# Reading a Strand-Edge Interface, One Swap at a Time

Let's start with a phenylalanine. It sits in a loop late in the target's chain, and in the starting model a whole group of binder side chains gathers around it. Next to it runs a sheet of strands, and beyond that lies a patch of acidic residues.

The target is a lipocalin-like domain-containing protein from Bacteroidota. The binder is a small three-helix protein. Both the structures and the outcomes in this talk are computed; no assay stands behind any of them, so whether any design really binds is unknown.

The target's sequence: MKKSNVLLGIFALAALGFSSCSSDDDGNSGTLAGTYELDQVNIGTAIDFDQDGDTNTDLTKESGCYDSGKITLNSDGTLTFVKSYVLVDEDLGTSTCASNTFTGTWLIQGQTGSTVVVEATYVDANDDEIMVQLTKQGDKLRYTDVFGQYPNRNGEGGAIYSTGSVEYVFDK

The starting binder: MEEFIKANAKDFVERGVTDPIEIYQYYVQYYNMYLKEVKEYNKRVGGLKPVSFEEFIKLMEKYAQ

Here is the predicted structure of the unmutated complex.
Amino acid sequence: MKKSNVLLGIFALAALGFSSCSSDDDGNSGTLAGTYELDQVNIGTAIDFDQDGDTNTDLTKESGCYDSGKITLNSDGTLTFVKSYVLVDEDLGTSTCASNTFTGTWLIQGQTGSTVVVEATYVDANDDEIMVQLTKQGDKLRYTDVFGQYPNRNGEGGAIYSTGSVEYVFDK
Amino acid sequence: MEEFIKANAKDFVERGVTDPIEIYQYYVQYYNMYLKEVKEYNKRVGGLKPVSFEEFIKLMEKYAQ
């Protein structure tokens, strides 16, 4: 059985060197700045949440609750995050659309090839400080919640939460 | 807090992740869990300042040995 020591060493090279400094120069940040609208919410299995008989791995095809999602990266290093999502009441088996607007900060953590790694933080509705890693490739900004939750249906058609990786793809 | 970080480092090693971007995604999520754990500790006892993300990663790597 191999230990995973090599994998941890790779992380130390990729991210934490010289790119952890706050930039006083926003010239490079200008290509990242902008508003990115939520375009896809990808999960590892196809589900039929809107109960139309078609399954999808992209939850934006299963619910309109995601339509308002966006993240704005400002050139001054601030951000605004409009989190639009499906809010499930598992006791009742029902769901509704919810949205919260958060503010925070971002910086360029590093770059590997054409992928820019952005480190962002915001304070959520529970006053918890949340760090997120955003990756930029072209006009797309991706965030993957590796311990995520997503809406699903139980065997009786009631709304529940399922656990798994959720990838949010935002498009400029 | 040391035992919390040790447990998470062991959990991460068992996942066998190889992609550097994915490794970073996991470390960010473990750090979010760590920050919440510090907040809960401070409600009862107080006074604990969380380490930076950079120091957290060093501790994760140390305890993965």

That phenylalanine is the target's F147. The binder's R15, Y26, Q29, Y30 and M33 all lie against it. Further along binder helix 2, V28, Y31 and N32 meet the target's M131, joined by F53 from helix 3. Near the end of helix 2, K39 reaches the target's D127 and D128. Each design below is compared with the best design so far, which at the outset is this one.

## 1. E54V

Residue 54 is on binder helix 3, where the glutamate only grazes the target's L16. The swap replaces a charged side chain with a small greasy one.

It is predicted to be neutral, and the starting design stays in place. V54 has no lasting contact with the target, and the binder settles in a slightly different pose. An edge residue that did little before probably leaves little to lose.

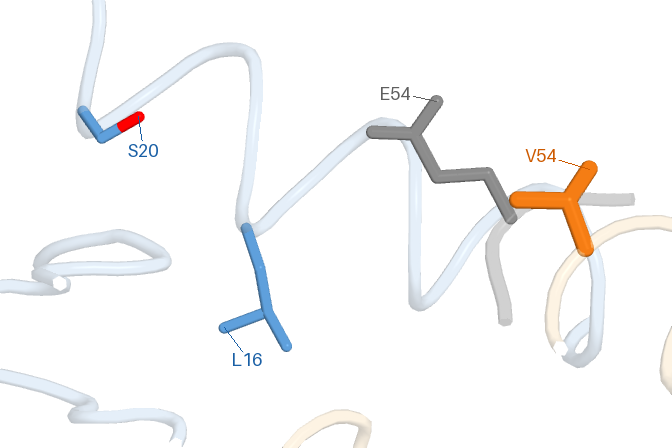
Close-up of E54V, with the old side chain in gray, the new one in orange and the target's L16 and S20 in blue. The close-ups each come from a single predicted structure, whose polar contacts are dashed; the text goes by what most predictions agree on, which may be fewer bonds.

## 2. K39V

K39, on helix 2, forms a salt bridge with the target's D128, and its side chain hydrogen-bonds to the backbone of N126 and D127. Valine is shorter and has no charge.

This design underperforms in silico, so K39 stays. The model gives no trustworthy pose for V39, so new contacts can't be read. The likely reason is the lost positive charge beside acidic residues.

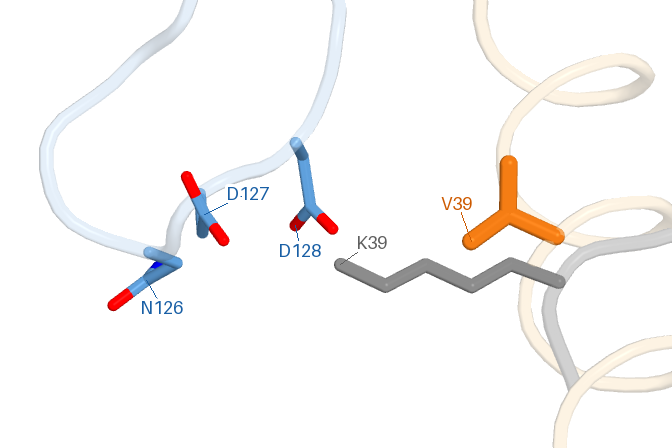
Close-up of K39V, with the target's N126, D127 and D128.

## 3. R15E and K39M

Two swaps come together here. On helix 1, R15 lies against the target's F147, and glutamate reverses its charge. On helix 2, K39 has the polar contacts just described, and methionine keeps much of the length but drops the charge.

The pair ranks far lower, and neither swap is kept. Again there is no reliable pose. Losing the charge at 39 fits with the K39V result, but this design can't say how much of the damage belongs to R15E.

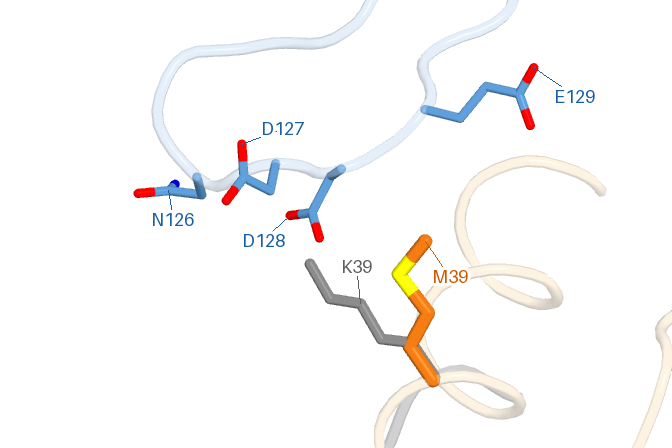
Close-up of K39M, with the variant laid onto the earlier design's pose, beside the target's N126, D127, D128 and E129.

## 4. F12L and E54L

F12 on helix 1 makes slight contact with the target's L8, and E54 on helix 3 grazes L16. Both become leucine.

The modelled interface deteriorates badly, and the starting design remains the reference. E54V was neutral, which hints that F12L may matter more, yet leucine is not valine and the two swaps were never separated. With no dependable pose, the contacts don't explain the drop.

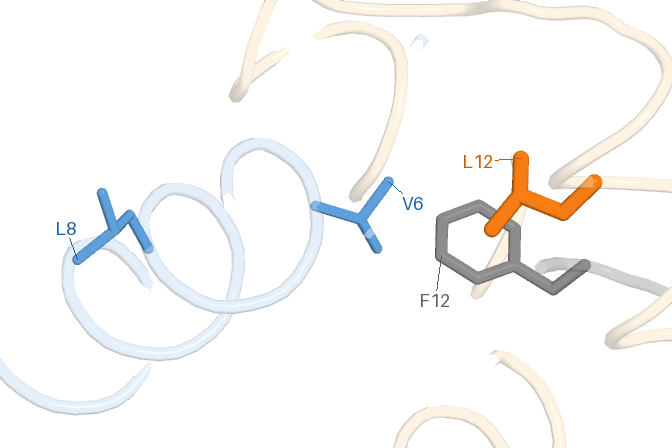
Close-up of F12L, with the target's V6 and L8.

## 5. E61M

E61, on helix 3, lightly touches the target's L8, G9 and A12. Methionine offers a longer, greasy side chain in a greasy neighborhood.

On paper that sounds attractive, but the design is predicted to be neutral and is not carried forward. M61 now rests against V6 and I10, and the pose moves a little. The extra hydrophobic contact seems to buy nothing here.

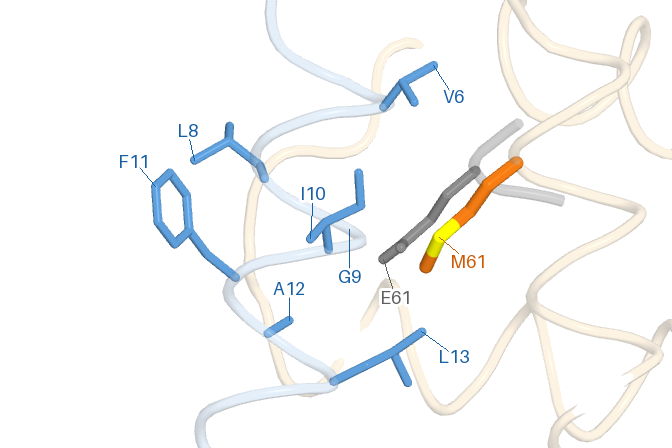
Close-up of E61M, with the target's V6, L8, G9, I10, F11, A12 and L13.

## 6. V28I

V28 sits on helix 2 and nestles against the target's M131 and V132. Isoleucine is the same kind of side chain, slightly larger.

The two designs rank about level, and V28 stays. I28 keeps both contacts and adds Q133. Elsewhere the pose shifts: Q29 gains a hydrogen bond to the backbone of T144, while K39 loses the one to the backbone of D127. Such a small change in size would be expected to have a small effect.

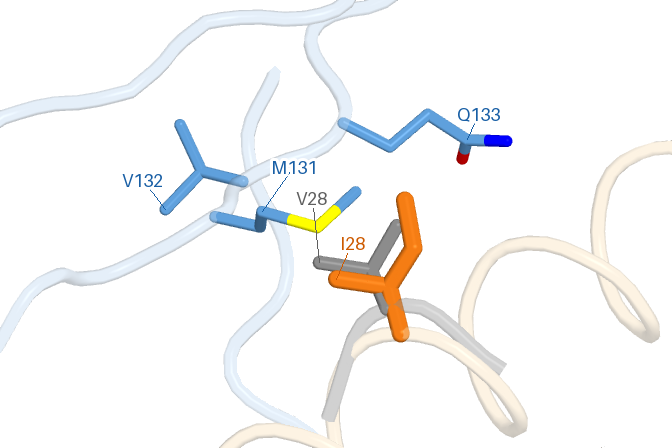
Close-up of V28I, with the target's M131, V132 and Q133.

## 7. G16H and Q29W

G16 is in a binder loop with no steady target contact. Q29, on helix 2, hydrogen-bonds to the target's D145 and lies against V146 and F147. Histidine and tryptophan replace them.

Together they are predicted to be deleterious, and the best design so far is unchanged. No clear pose emerges. Tryptophan is much bulkier than glutamine and lacks its amide, which may hurt at 29, but G16H could share the blame.

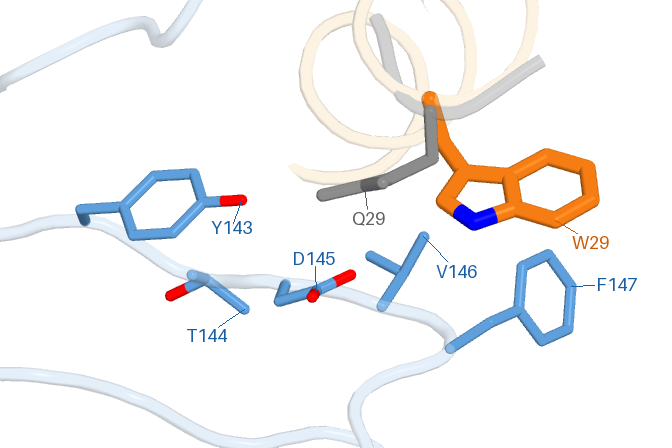
Close-up of Q29W, with the target's Y143, T144, D145, V146 and F147.

## 8. Q25R and L35R

Both positions are on helix 2. Q25 skims the target's Q133, T144 and V146, while L35 lightly touches E129. Both become arginine.

The pair outperforms by a wide margin in silico and becomes the best design so far. R25 now hydrogen-bonds to Q133 and lies firmly along T144 and V146. R35 forms a salt bridge with E129 and hydrogen-bonds to its backbone. Opposite charges at 35 offer a sensible reason, though the two swaps can't be credited separately. The pose also shifts: Q29 hydrogen-bonds to the backbone of T144 and V146, I21 reaches V117, and R15 lets go of F147.

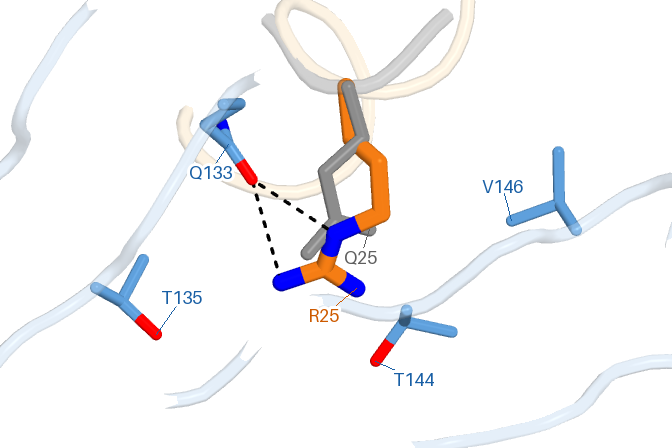
Close-up of Q25R, with the target's Q133, T135, T144 and V146.

## 9. N8L

Now we work from the double-arginine design. N8, on helix 1, has no steady contact with the target. Leucine swaps a polar side chain for a greasy one.

The design ranks higher and is carried forward. Yet L8 doesn't settle against the target either, and Q29 even loses its contact with V146. The interface contacts don't explain this gain.

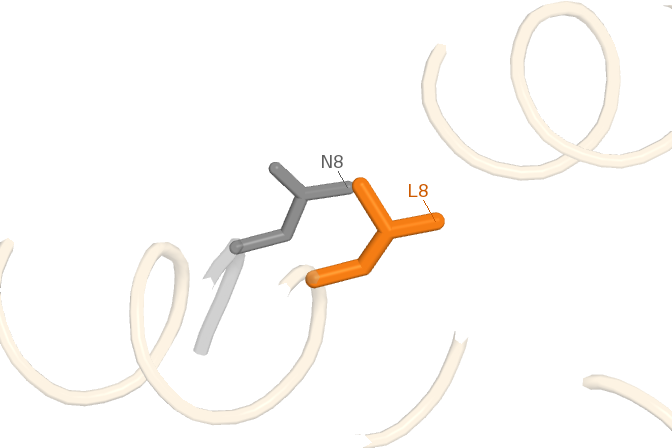
Close-up of N8L, where no target residue is close enough to be drawn.

## 10. R25P and E61H

R25 carries the contacts we have just seen with Q133, T144 and V146. E61, in the current model, lies against the target's V6 and L7 and has a hydrogen bond to the backbone of L7. The swaps bring in proline and histidine.

The modelled interface deteriorates sharply, and both are dropped. P25 only brushes Q133 and V146, H61 keeps just L7, and I21 loses T112, T115 and V117. Proline tends to disturb helices, a plausible cause, though E61H came along too.

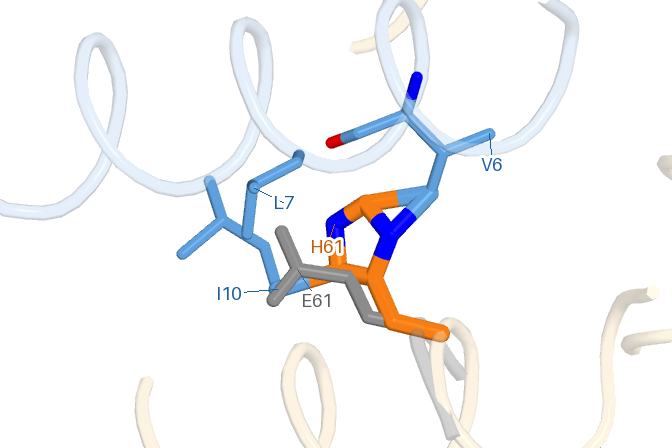
Close-up of E61H, with the target's V6, L7 and I10.

## 11. N32D and I57E

N32, on helix 2, touches the target's I130 and M131 and hydrogen-bonds to the backbone of M131. I57, on helix 3, barely meets I10. Both swaps introduce a negative charge.

This design ranks far lower, so N32 and I57 remain. There is no confident model to inspect. More negative charge on a binder facing D127, D128 and E129 is a likely handicap, but the share of each swap is unknown.

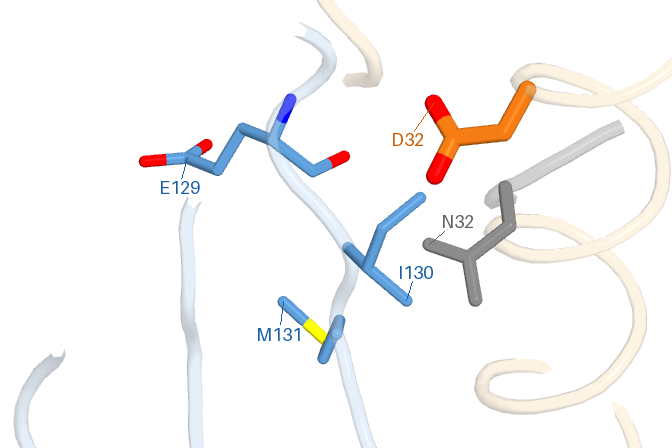
Close-up of N32D, with the variant laid onto the earlier design's pose, beside the target's E129, I130 and M131.

## 12. F53N

F53 is the helix 3 residue that lies against the target's M131. Asparagine is smaller and polar.

The swap is predicted to be strongly deleterious, and F53 is retained. The pose is too uncertain to show where N53 goes. As the only change, it points to the loss of a large aromatic side chain beside a greasy methionine.

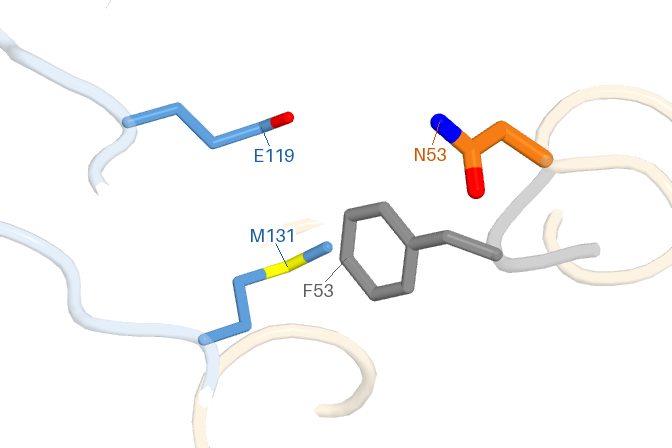
Close-up of F53N, with the variant laid onto the earlier design's pose, beside the target's E119 and M131.

## 13. T18Q and I23V

T18 is in a loop, away from the target. I23, on helix 2, lies against the target's N5 and V6, and valine trims it slightly.

The result is predicted to be neutral, and the best design so far holds its place. V23 loses both contacts and Q18 finds none, while E61 picks up I10. Touching N5 and V6 from position 23 seems to count for little.

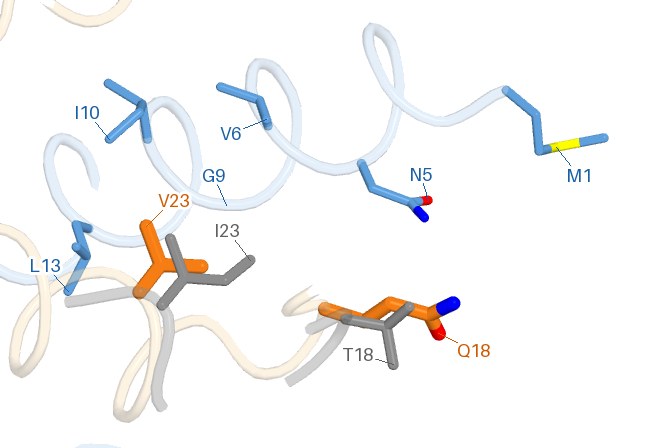
Close-up of I23V and T18Q, with the target's M1, N5, V6, G9, I10 and L13.

## 14. V17Y and I57L

V17, in a loop, grazes the target's N5, and I57 on helix 3 grazes I10. Tyrosine adds bulk at 17, while leucine keeps 57 greasy.

The design underperforms in silico and is set aside. L57 actually makes a fuller contact with I10, while Y17 has no steady one. So the contacts don't explain the loss, and the pair leaves its source open.

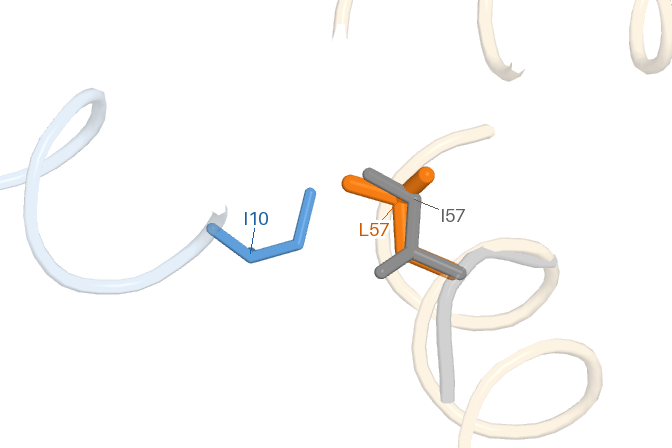
Close-up of I57L, with the target's I10.

## 15. R25Q and R35L

This design undoes both arginines at once. R25 holds Q133, T144 and V146; R35 holds E129 through its salt bridge and hydrogen bond.

It ranks far lower, and the arginines stay. Q25 still touches T144 and V146, with its own backbone hydrogen-bonding to Q133, but L35 merely skims E129. Leucine can't pair with a negative charge, which probably accounts for part of the fall.

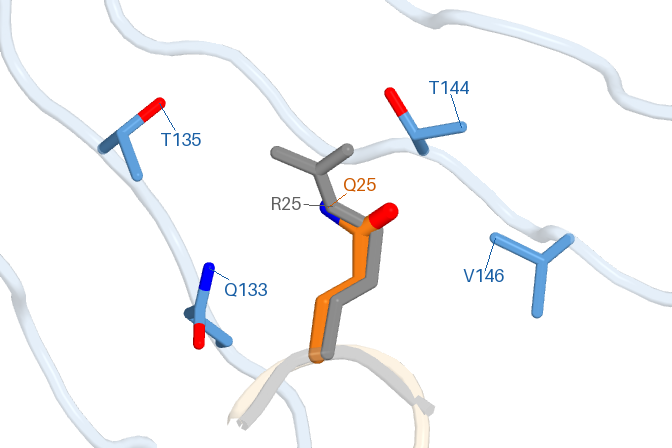
Close-up of R25Q, with the target's Q133, T135, T144 and V146.

## 16. A7E and Y24R

A7, on helix 1, has no steady target contact. Y24, on helix 2, touches the target's I10, L13, Q109, V117 and Q133 and hydrogen-bonds to E119. The swaps are to glutamate and arginine.

The pair is predicted to be beneficial and becomes the best design so far. R24 keeps only Q109 among the packing contacts but gains a salt bridge with E119, while Y31 lets go of M131. Charge pairing may outweigh the lost contacts. E7 still has no steady contact, and its share is unresolved.

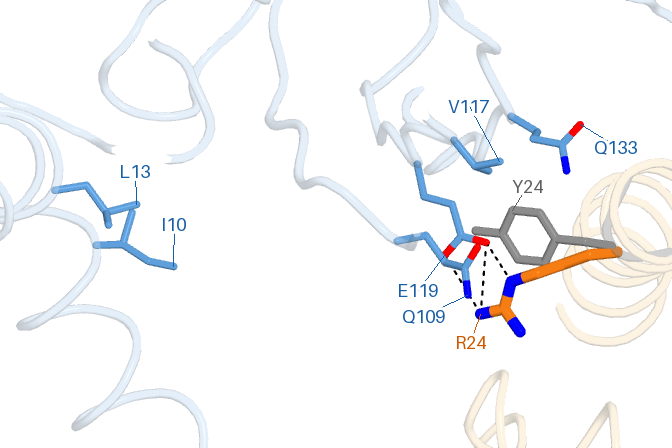
Close-up of Y24R, with the target's I10, L13, Q109, V117, E119 and Q133.

## What this target wants from a binder

That design is the overall best, ranking far above the start in silico. It carries A7E, N8L, Y24R, Q25R and L35R.

The final binder: MEEFIKELAKDFVERGVTDPIEIRRYYVQYYNMYRKEVKEYNKRVGGLKPVSFEEFIKLMEKYAQ

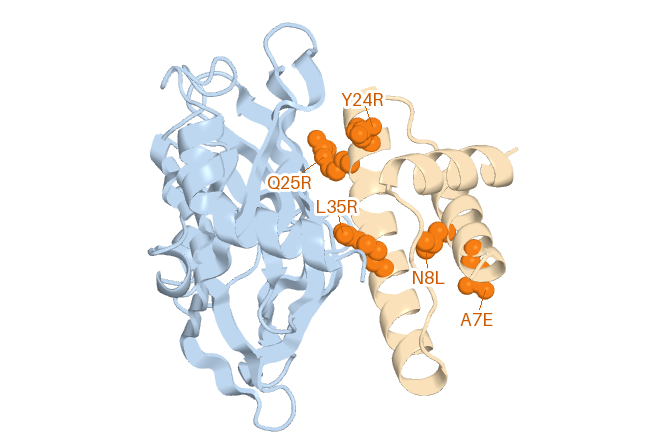
The whole final complex, with the target in pale blue, the binder in pale orange and the side chains that differ from the start as orange spheres.

Helix 2 carries most of the modelled interface, and the predictions favor positive charge along it. K39 faces D128, and losing its charge alone is predicted to hurt. R35 faces E129 and R25 reaches Q133, T144 and V146; as a pair, they help when added and cost dearly when removed. R24 opposite E119 looks favorable too, though it arrived with A7E.

Between these charges, the sheet wants greasy side chains of the right size. F53 against M131 should stay large and aromatic rather than become asparagine, while position 28 accepts valine or isoleucine. Q29 and N32 supply polar contacts to the target's backbone, and their replacements fared poorly, but only in combination with other swaps. Around F147, the final model keeps R15, Y26, Q29, Y30 and M33; Y26, Y30 and M33 were never varied, so their value is inferred from contacts alone.

What to avoid, then? Chiefly, removing positive charge opposite the acidic residues. Added negative charge at this face and proline at 25 also look risky, with the doubt that comes from paired swaps. Nor should every new contact be chased: more touching of the target's early residues, as with E61M, brought no predicted gain. And N8L is a reminder that a swap can rank higher for reasons the interface doesn't show.